Scientist: A phenylalanine sits on a strand of this bacterial phosphatase, beside a helix bearing both hydrophobic side chains and arginines. That is the site for our 77-residue minibinder.

The target is MDELKNETRIGRFTVAGQPTDEELEHLSERGYGLVVNVRPSEELEEAEEPKVVHAGCAYENVPITRQTISREHVLRVREAADQALGLDVLIH

The starting binder is MNKPLKVLIGMLTYLEEMKDKANKSPKKRKKAKKAIKKFEDIIEKILEKAKSGESDYEELEKELDEHADKLIDELKQ

Predicted complex (target, then binder):
Amino acid sequence: MDELKNETRIGRFTVAGQPTDEELEHLSERGYGLVVNVRPSEELEEAEEPKVVHAGCAYENVPITRQTISREHVLRVREAADQALGLDVLIH
Amino acid sequence: MNKPLKVLIGMLTYLEEMKDKANKSPKKRKKAKKAIKKFEDIIEKILEKAKSGESDYEELEKELDEHADKLIDELKQ
């Protein structure tokens, strides 16, 4: 399988750039169970969540910036990832 | 933004590793819970340094790894 744009992987977590529509369609086949989008909610591509859910993955928007990253964000992502145990998590 | 997120996924991975060790060893469960609380405090401290600009992310990642390795090694003993 081709790697995602600017992919960095540690354990079951992958940080990458914006996936293409084709990449979103095949997330479940690649072993992903959760997508976490860290962009501000007003910047989200509206069609992304339906595509991720259609592919069989959970979807969570956790807005994070360099200036706002906090323990709460770590715990929110951890809680969401706990709902997808055994599956990989994409953060973008 | 990639550097802050790289530190984030390291934190998540270490937390999962500590939780897994607690679940696999009932006699270590209490010790692992204590280590997890210590690590959560370390996470807060590292993230505050990141927000203040006090240290660069390469230094913070190294600090995270050192603390996590020490706590995980303690769970093996």
């Amino acid at each position: 399988m081709d790697e995602l744009k600017n992919e960095t992987r540690i354990g079951r977590f992958t940080v990458a750039g914006q996936p293409t529509d084709e990449e979103l369609e095949h997330l479940s086949e690649r072993g992903y169970g959760l997508v976490v989008n860290v962009r501000p909610s007003e910047e989200l591509e509206e069609a992304e969540e339906p595509k991720v859910v259609h592919a069989g993955c959970a979807y969570e928007n956790v807005p994070i910036t360099r200036q706002t990253i906090s323990r709460e964000h770590v715990l929110r992502v951890r809680e969401a990832a706990d709902q997808a145990l055994g599956l990989d998590v994409l953060i973008h | 933004m990639n550097k802050p997120l790289k530190v984030l996924i390291g934190m998540l991975t270490y937390l999962e590793e500590m939780k897994d060790k607690a679940n696999k060893s009932p006699k270590k469960r209490k010790k692992a819970k204590k280590a997890i609380k210590k690590f959560e405090d370390i996470i807060e401290k590292i993230l505050e340094k990141a927000k203040s600009g006090e240290s660069d992310y390469e230094e913070l990642e190294k600090e995270l790894d050192e603390h996590a390795d020490k706590l995980i090694d303690e769970l093996k003993q």

Colleague: The binder's first helix lies against the target's F13 and V74, while its second meets R71 and the preceding loop. Every structure and binding outcome here is computed, not measured.

Scientist: Each step mutates the best design so far. What about K51->Y, in the second helix, where lysine touches the target's Q67 and I69?

Colleague: Predicted binding is far weaker, with no reliable pose. A rigid ring may fit this loop less well than a flexible, charged chain.

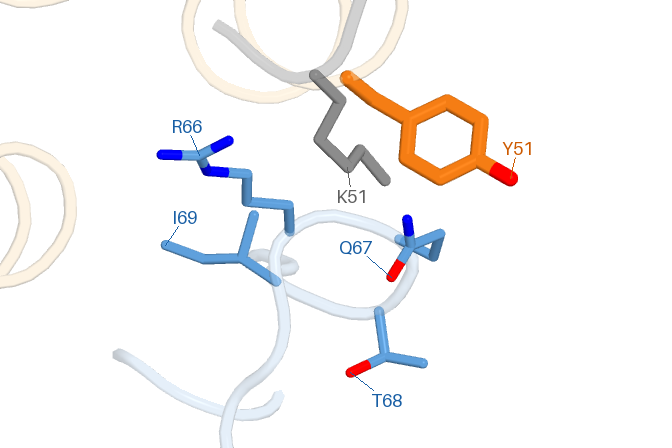
K51->Y near target Q67 and I69, with the old side chain gray, the new one orange and target residues blue. Here and below, any dashes link polar atoms that lie close in one sampled model; some don't hold up in repeat predictions, and the text doesn't count them.

Scientist: And M11->F/E16->I, in the first helix? Methionine contacts the target's V74; glutamate rests on its F13 and pairs with its R12.

Colleague: That is a poorer predicted binder, and its placement is uncertain. Isoleucine cannot keep the salt bridge, but either mutation could be responsible.

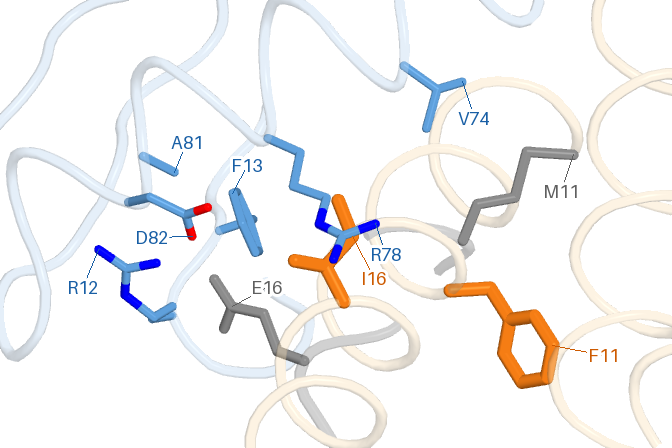
M11->F/E16->I, laid onto the earlier pose, near target R12, F13 and V74.

Scientist: L15->D changes a first-helix leucine lying against the target's R78.

Colleague: Predicted binding becomes much weaker, and no clear pose emerges. Although aspartate complements arginine's charge, this position probably needs nonpolar bulk against the arginine's long stem.

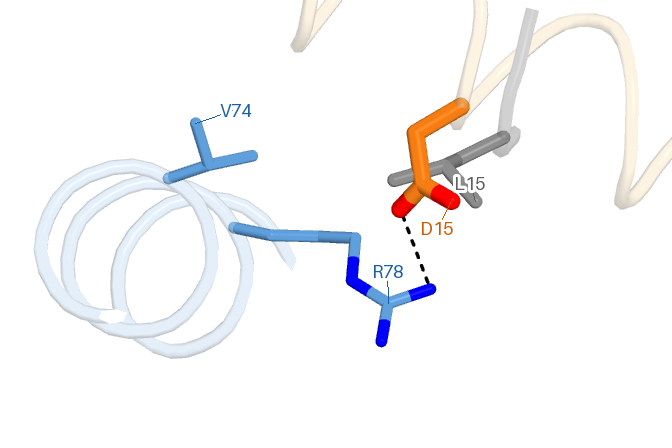
L15->D beside target V74 and R78.

Scientist: What of T13->H? This first-helix threonine touches the target's I10 and hydrogen-bonds to its backbone.

Colleague: It gives a better predicted binder, so we keep it. Histidine still contacts I10 but loses the hydrogen bond, which leaves the gain without a clear explanation.

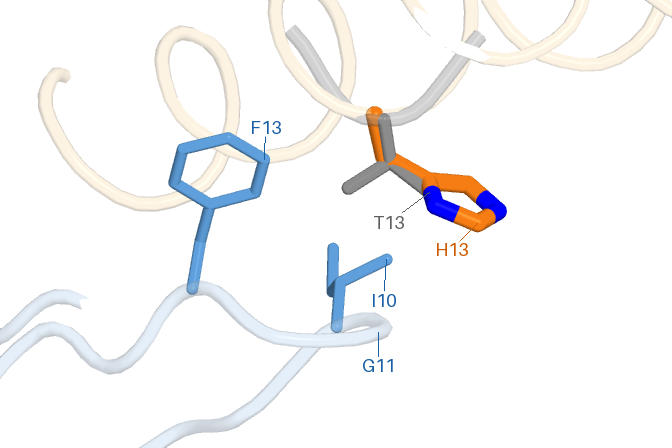
T13->H near target I10, G11 and F13.

Scientist: N2->K alters the start of that helix, where asparagine grazes the target's N6 and V15.

Colleague: Predicted binding is about the same, so asparagine stays. Lysine hydrogen-bonds to the target's T8 and N6 backbone, perhaps gaining little because water serves equally well at this edge.

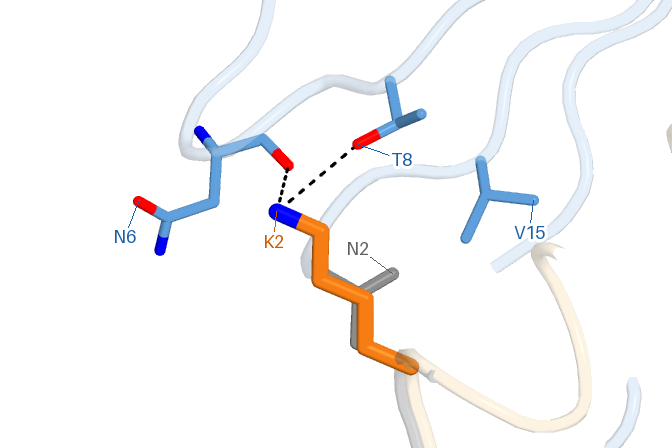
N2->K near target N6, T8 and V15.

Scientist: How about L12->Q? The leucine nestles among the target's F13, V74, V77 and R78.

Colleague: The result is a far poorer predicted binder, without a dependable pose. Burying a polar amide in this largely hydrophobic pocket is probably costly.

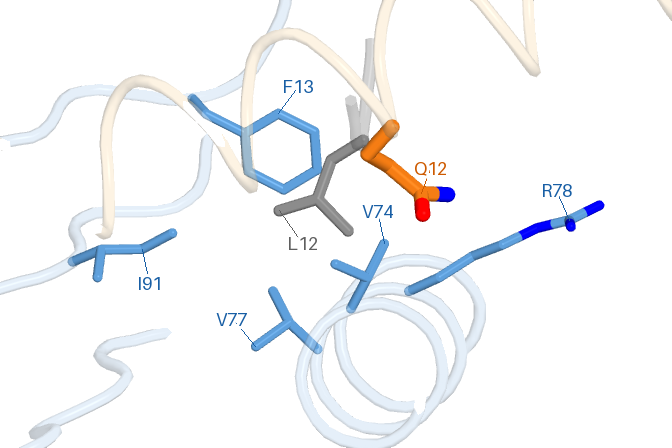
L12->Q among target F13, V74, V77 and R78.

Scientist: I9->F replaces the isoleucine one turn earlier, which covers the target's I10, F13 and V15.

Colleague: Predicted binding is far weaker. The binder shifts, putting the ring against the target's V74, V77 and I91, while binder L5 leaves target V15 and V38. The ring seems too large for the original fit.

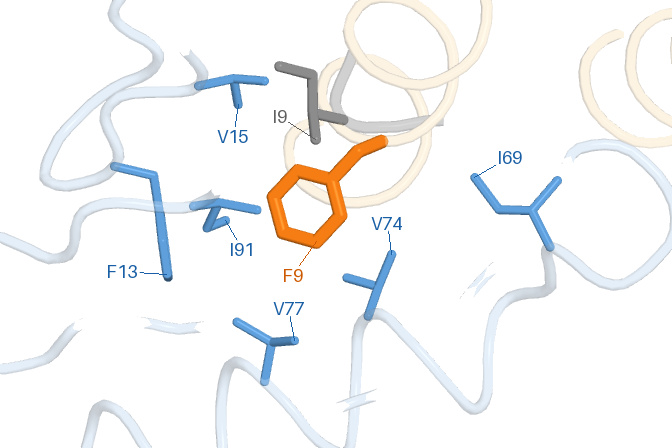
I9->F near target F13, V74, V77 and I91, with the old binder laid onto the new pose.

Scientist: And A50->Q, in the second helix, where alanine only brushes the target's R66?

Colleague: This is a much poorer predicted binder, with no settled placement. So faint a contact hardly explains that, though a longer side chain may lack room.

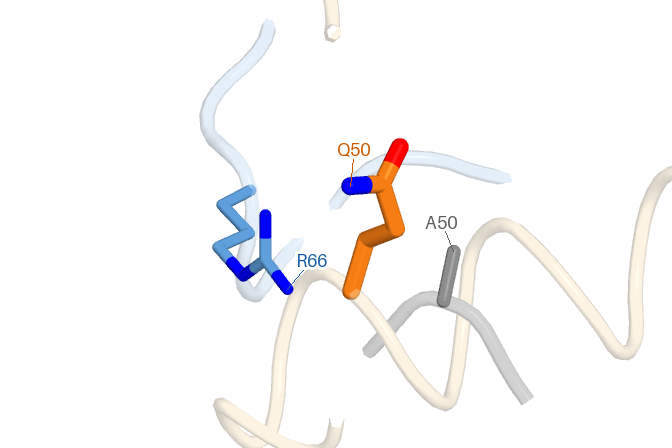
A50->Q, laid onto the earlier pose, near target R66.

Scientist: K6->Q/L12->G changes the lysine on the target's T8 together with the pocket leucine.

Colleague: Predicted binding is much weaker and the pose is unresolved. Glycine would empty the pocket and could loosen the helix, but the mutations' effects cannot be separated.

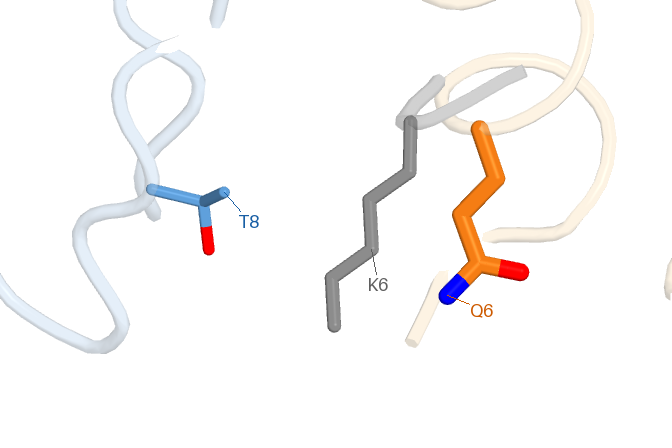
K6->Q beside target T8.

Scientist: What happens with M1->L? The terminal methionine touches the target's I64 and T65.

Colleague: Predicted binding is essentially unchanged, and methionine remains. Leucine makes no lasting contact, while binder E40 pairs with target R78. The terminus may contribute little.

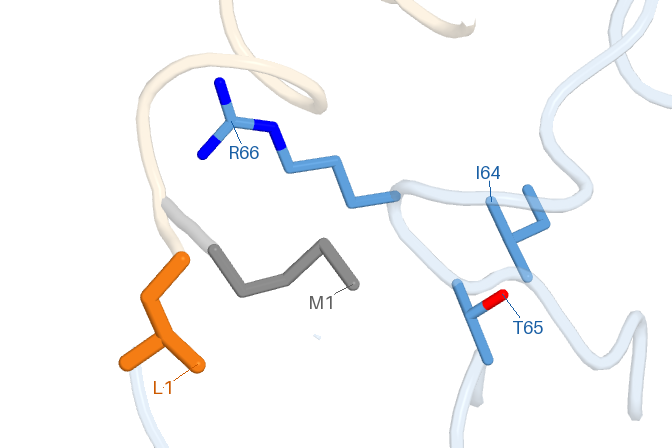
M1->L near target I64, T65 and R66.

Scientist: Consider L12->F/E40->R, the pocket leucine plus a second-helix glutamate that now just skims the target's R71.

Colleague: Together they make a far poorer predicted binder, with no trustworthy pose. The ring could crowd the pocket, the arginine could repel the target's R71 and R78, or both.

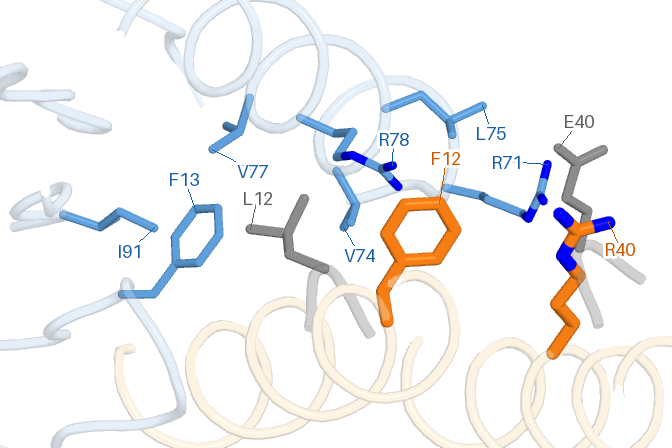
L12->F/E40->R near target F13, R71, V74 and R78.

Scientist: What about K6->F alone, again at the lysine touching the target's T8?

Colleague: Predicted binding is far weaker, and the binder finds no definite position. This polar strand edge may suit a flexible, hydrophilic chain better than a ring.

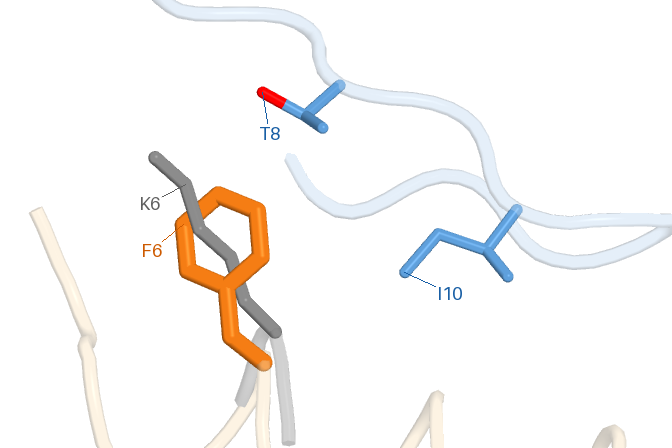
K6->F near target T8 and I10.

Scientist: E16->D/K45->E shortens the glutamate paired with the target's R12 and reverses a second-helix charge that makes no steady target contact.

Colleague: Predicted binding is stronger, and both carry forward. D16 keeps the salt bridge and touches the target's F13, though it remains near the like-charged D82. E45 stays off the target, while binder E40 gains target L75 and R78. Extra negative charge may suit this arginine-rich face, but neither mutation earns the credit alone.

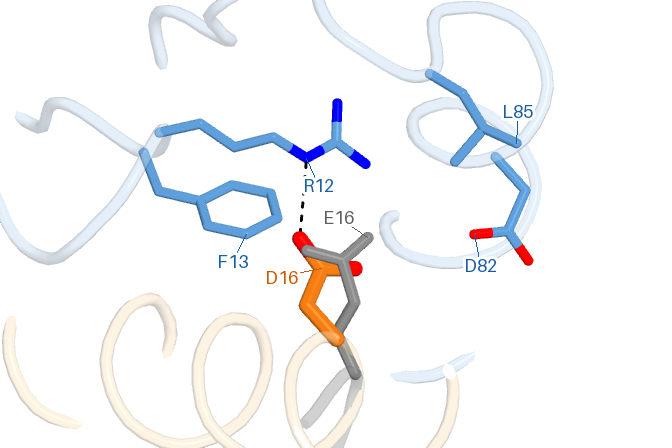
E16->D near target R12, F13 and D82.

Scientist: And K51->R? The lysine now lies along the target's Q67, T68 and I69, hydrogen-bonding to the I69 backbone.

Colleague: We get a better predicted binder and keep the arginine. It preserves those contacts, and binder E44 gains a hydrogen bond to the target's R71 backbone. Unlike tyrosine, arginine remains long, flexible and positive, and its broader tip may seat the helix better.

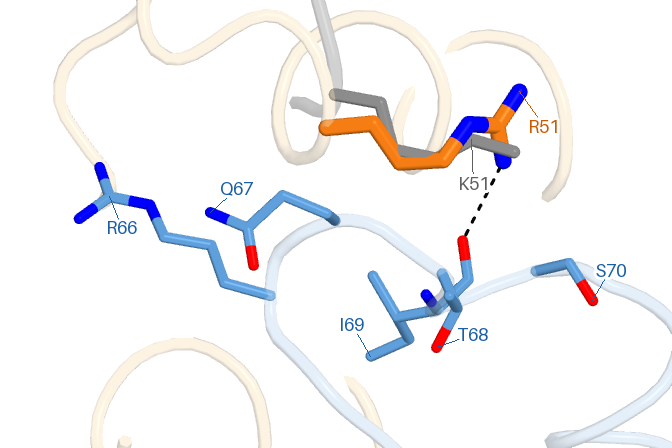
K51->R along target Q67, T68 and I69.

Scientist: L47->S changes the leucine one turn earlier, resting on the target's I69 and S70.

Colleague: Predicted binding is weaker. Serine reaches the same residues but presumably buries less nonpolar surface, and binder L12 loses contact with target V74.

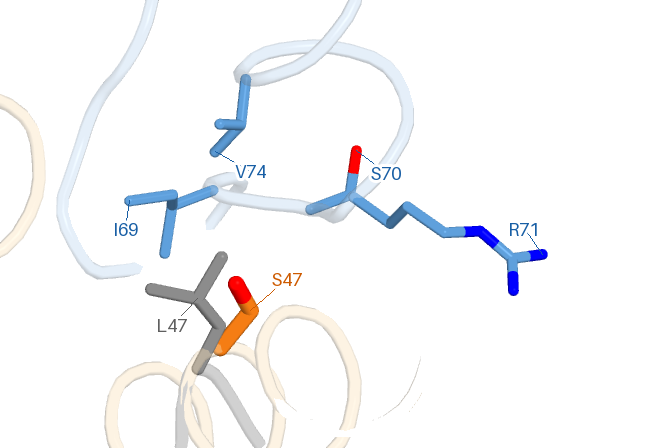
L47->S near target I69 and S70.

Scientist: What about N2->R/L15->F? Asparagine grazes the target's N6 and V15, and leucine lies on its R78.

Colleague: The pair makes a better predicted binder, and both are retained. R2 rests on the target's N6, while F15 spans its L75 and R78. Broader nonpolar packing would fit the loss seen with aspartate, but neither mutation is tested alone.

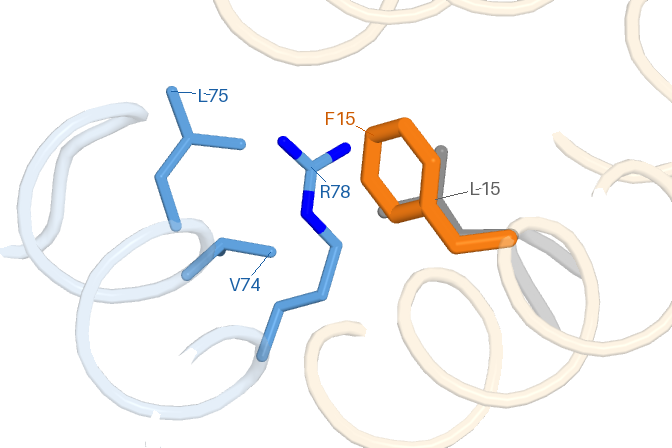
L15->F near target V74, L75 and R78.

Scientist: L12->Y/H13->W enlarges the pocket leucine and the histidine on the target's I10.

Colleague: Predicted binding is much weaker, with no convincing pose. Adjacent large rings may overcrowd the interface, and either could be at fault.

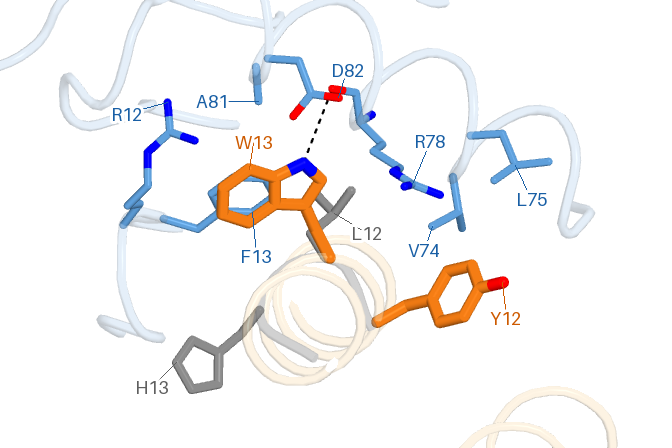
L12->Y/H13->W near target R12, F13, V74 and R78.

Scientist: And G10->I, at a first-helix glycine that scarcely reaches the target's I10?

Colleague: Predicted binding hardly changes, so glycine stays. The isoleucine does contact target I10, but binder L12 loses target V74, possibly offsetting the gain.

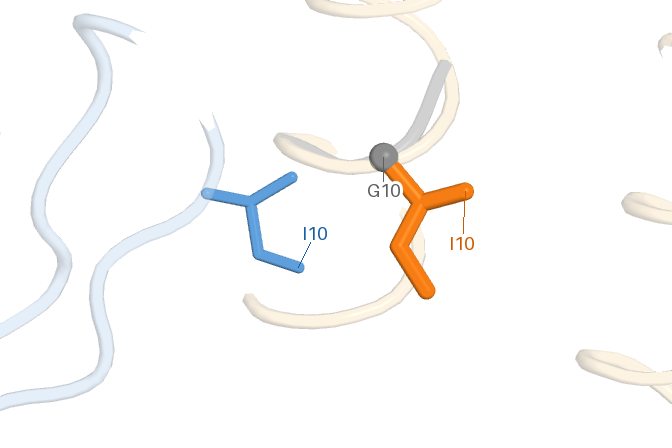
G10->I beside target I10.

Scientist: Which design is best overall?

Colleague: The one carrying N2->R/T13->H/L15->F/E16->D/K45->E/K51->R. It is a far better predicted binder than the start, with a confidently modelled interface.

Its sequence is MRKPLKVLIGMLHYFDEMKDKANKSPKKRKKAKKAIKKFEDIIEEILEKARSGESDYEELEKELDEHADKLIDELKQ

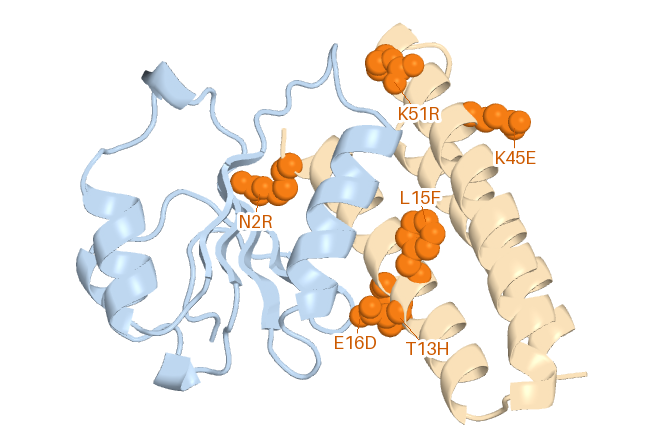
The final complex, with the target pale blue, the binder pale orange and the side chains that differ from the start as orange spheres.

Scientist: So what does this target want from a binder?

Colleague: The predictions favor an aliphatic center, with binder I9 and L12 around the target's F13, and L47 on its I69. Beside that, they favor nonpolar bulk at binder position 15, histidine at 13, arginine at 51, and acids at 16, 40 and 41 facing the target's R12, R78 and R71. Lysine at 6 and alanine at 50 are worth keeping, while 1, 2 and 10 tolerate some change.

They disfavor rings at binder positions 6, 9 and 51, aspartate at 15, serine at 47 and glutamine at 50. Every variant replacing L12 is a far poorer predicted binder, though only glutamine is tested alone, so avoid disturbing that leucine.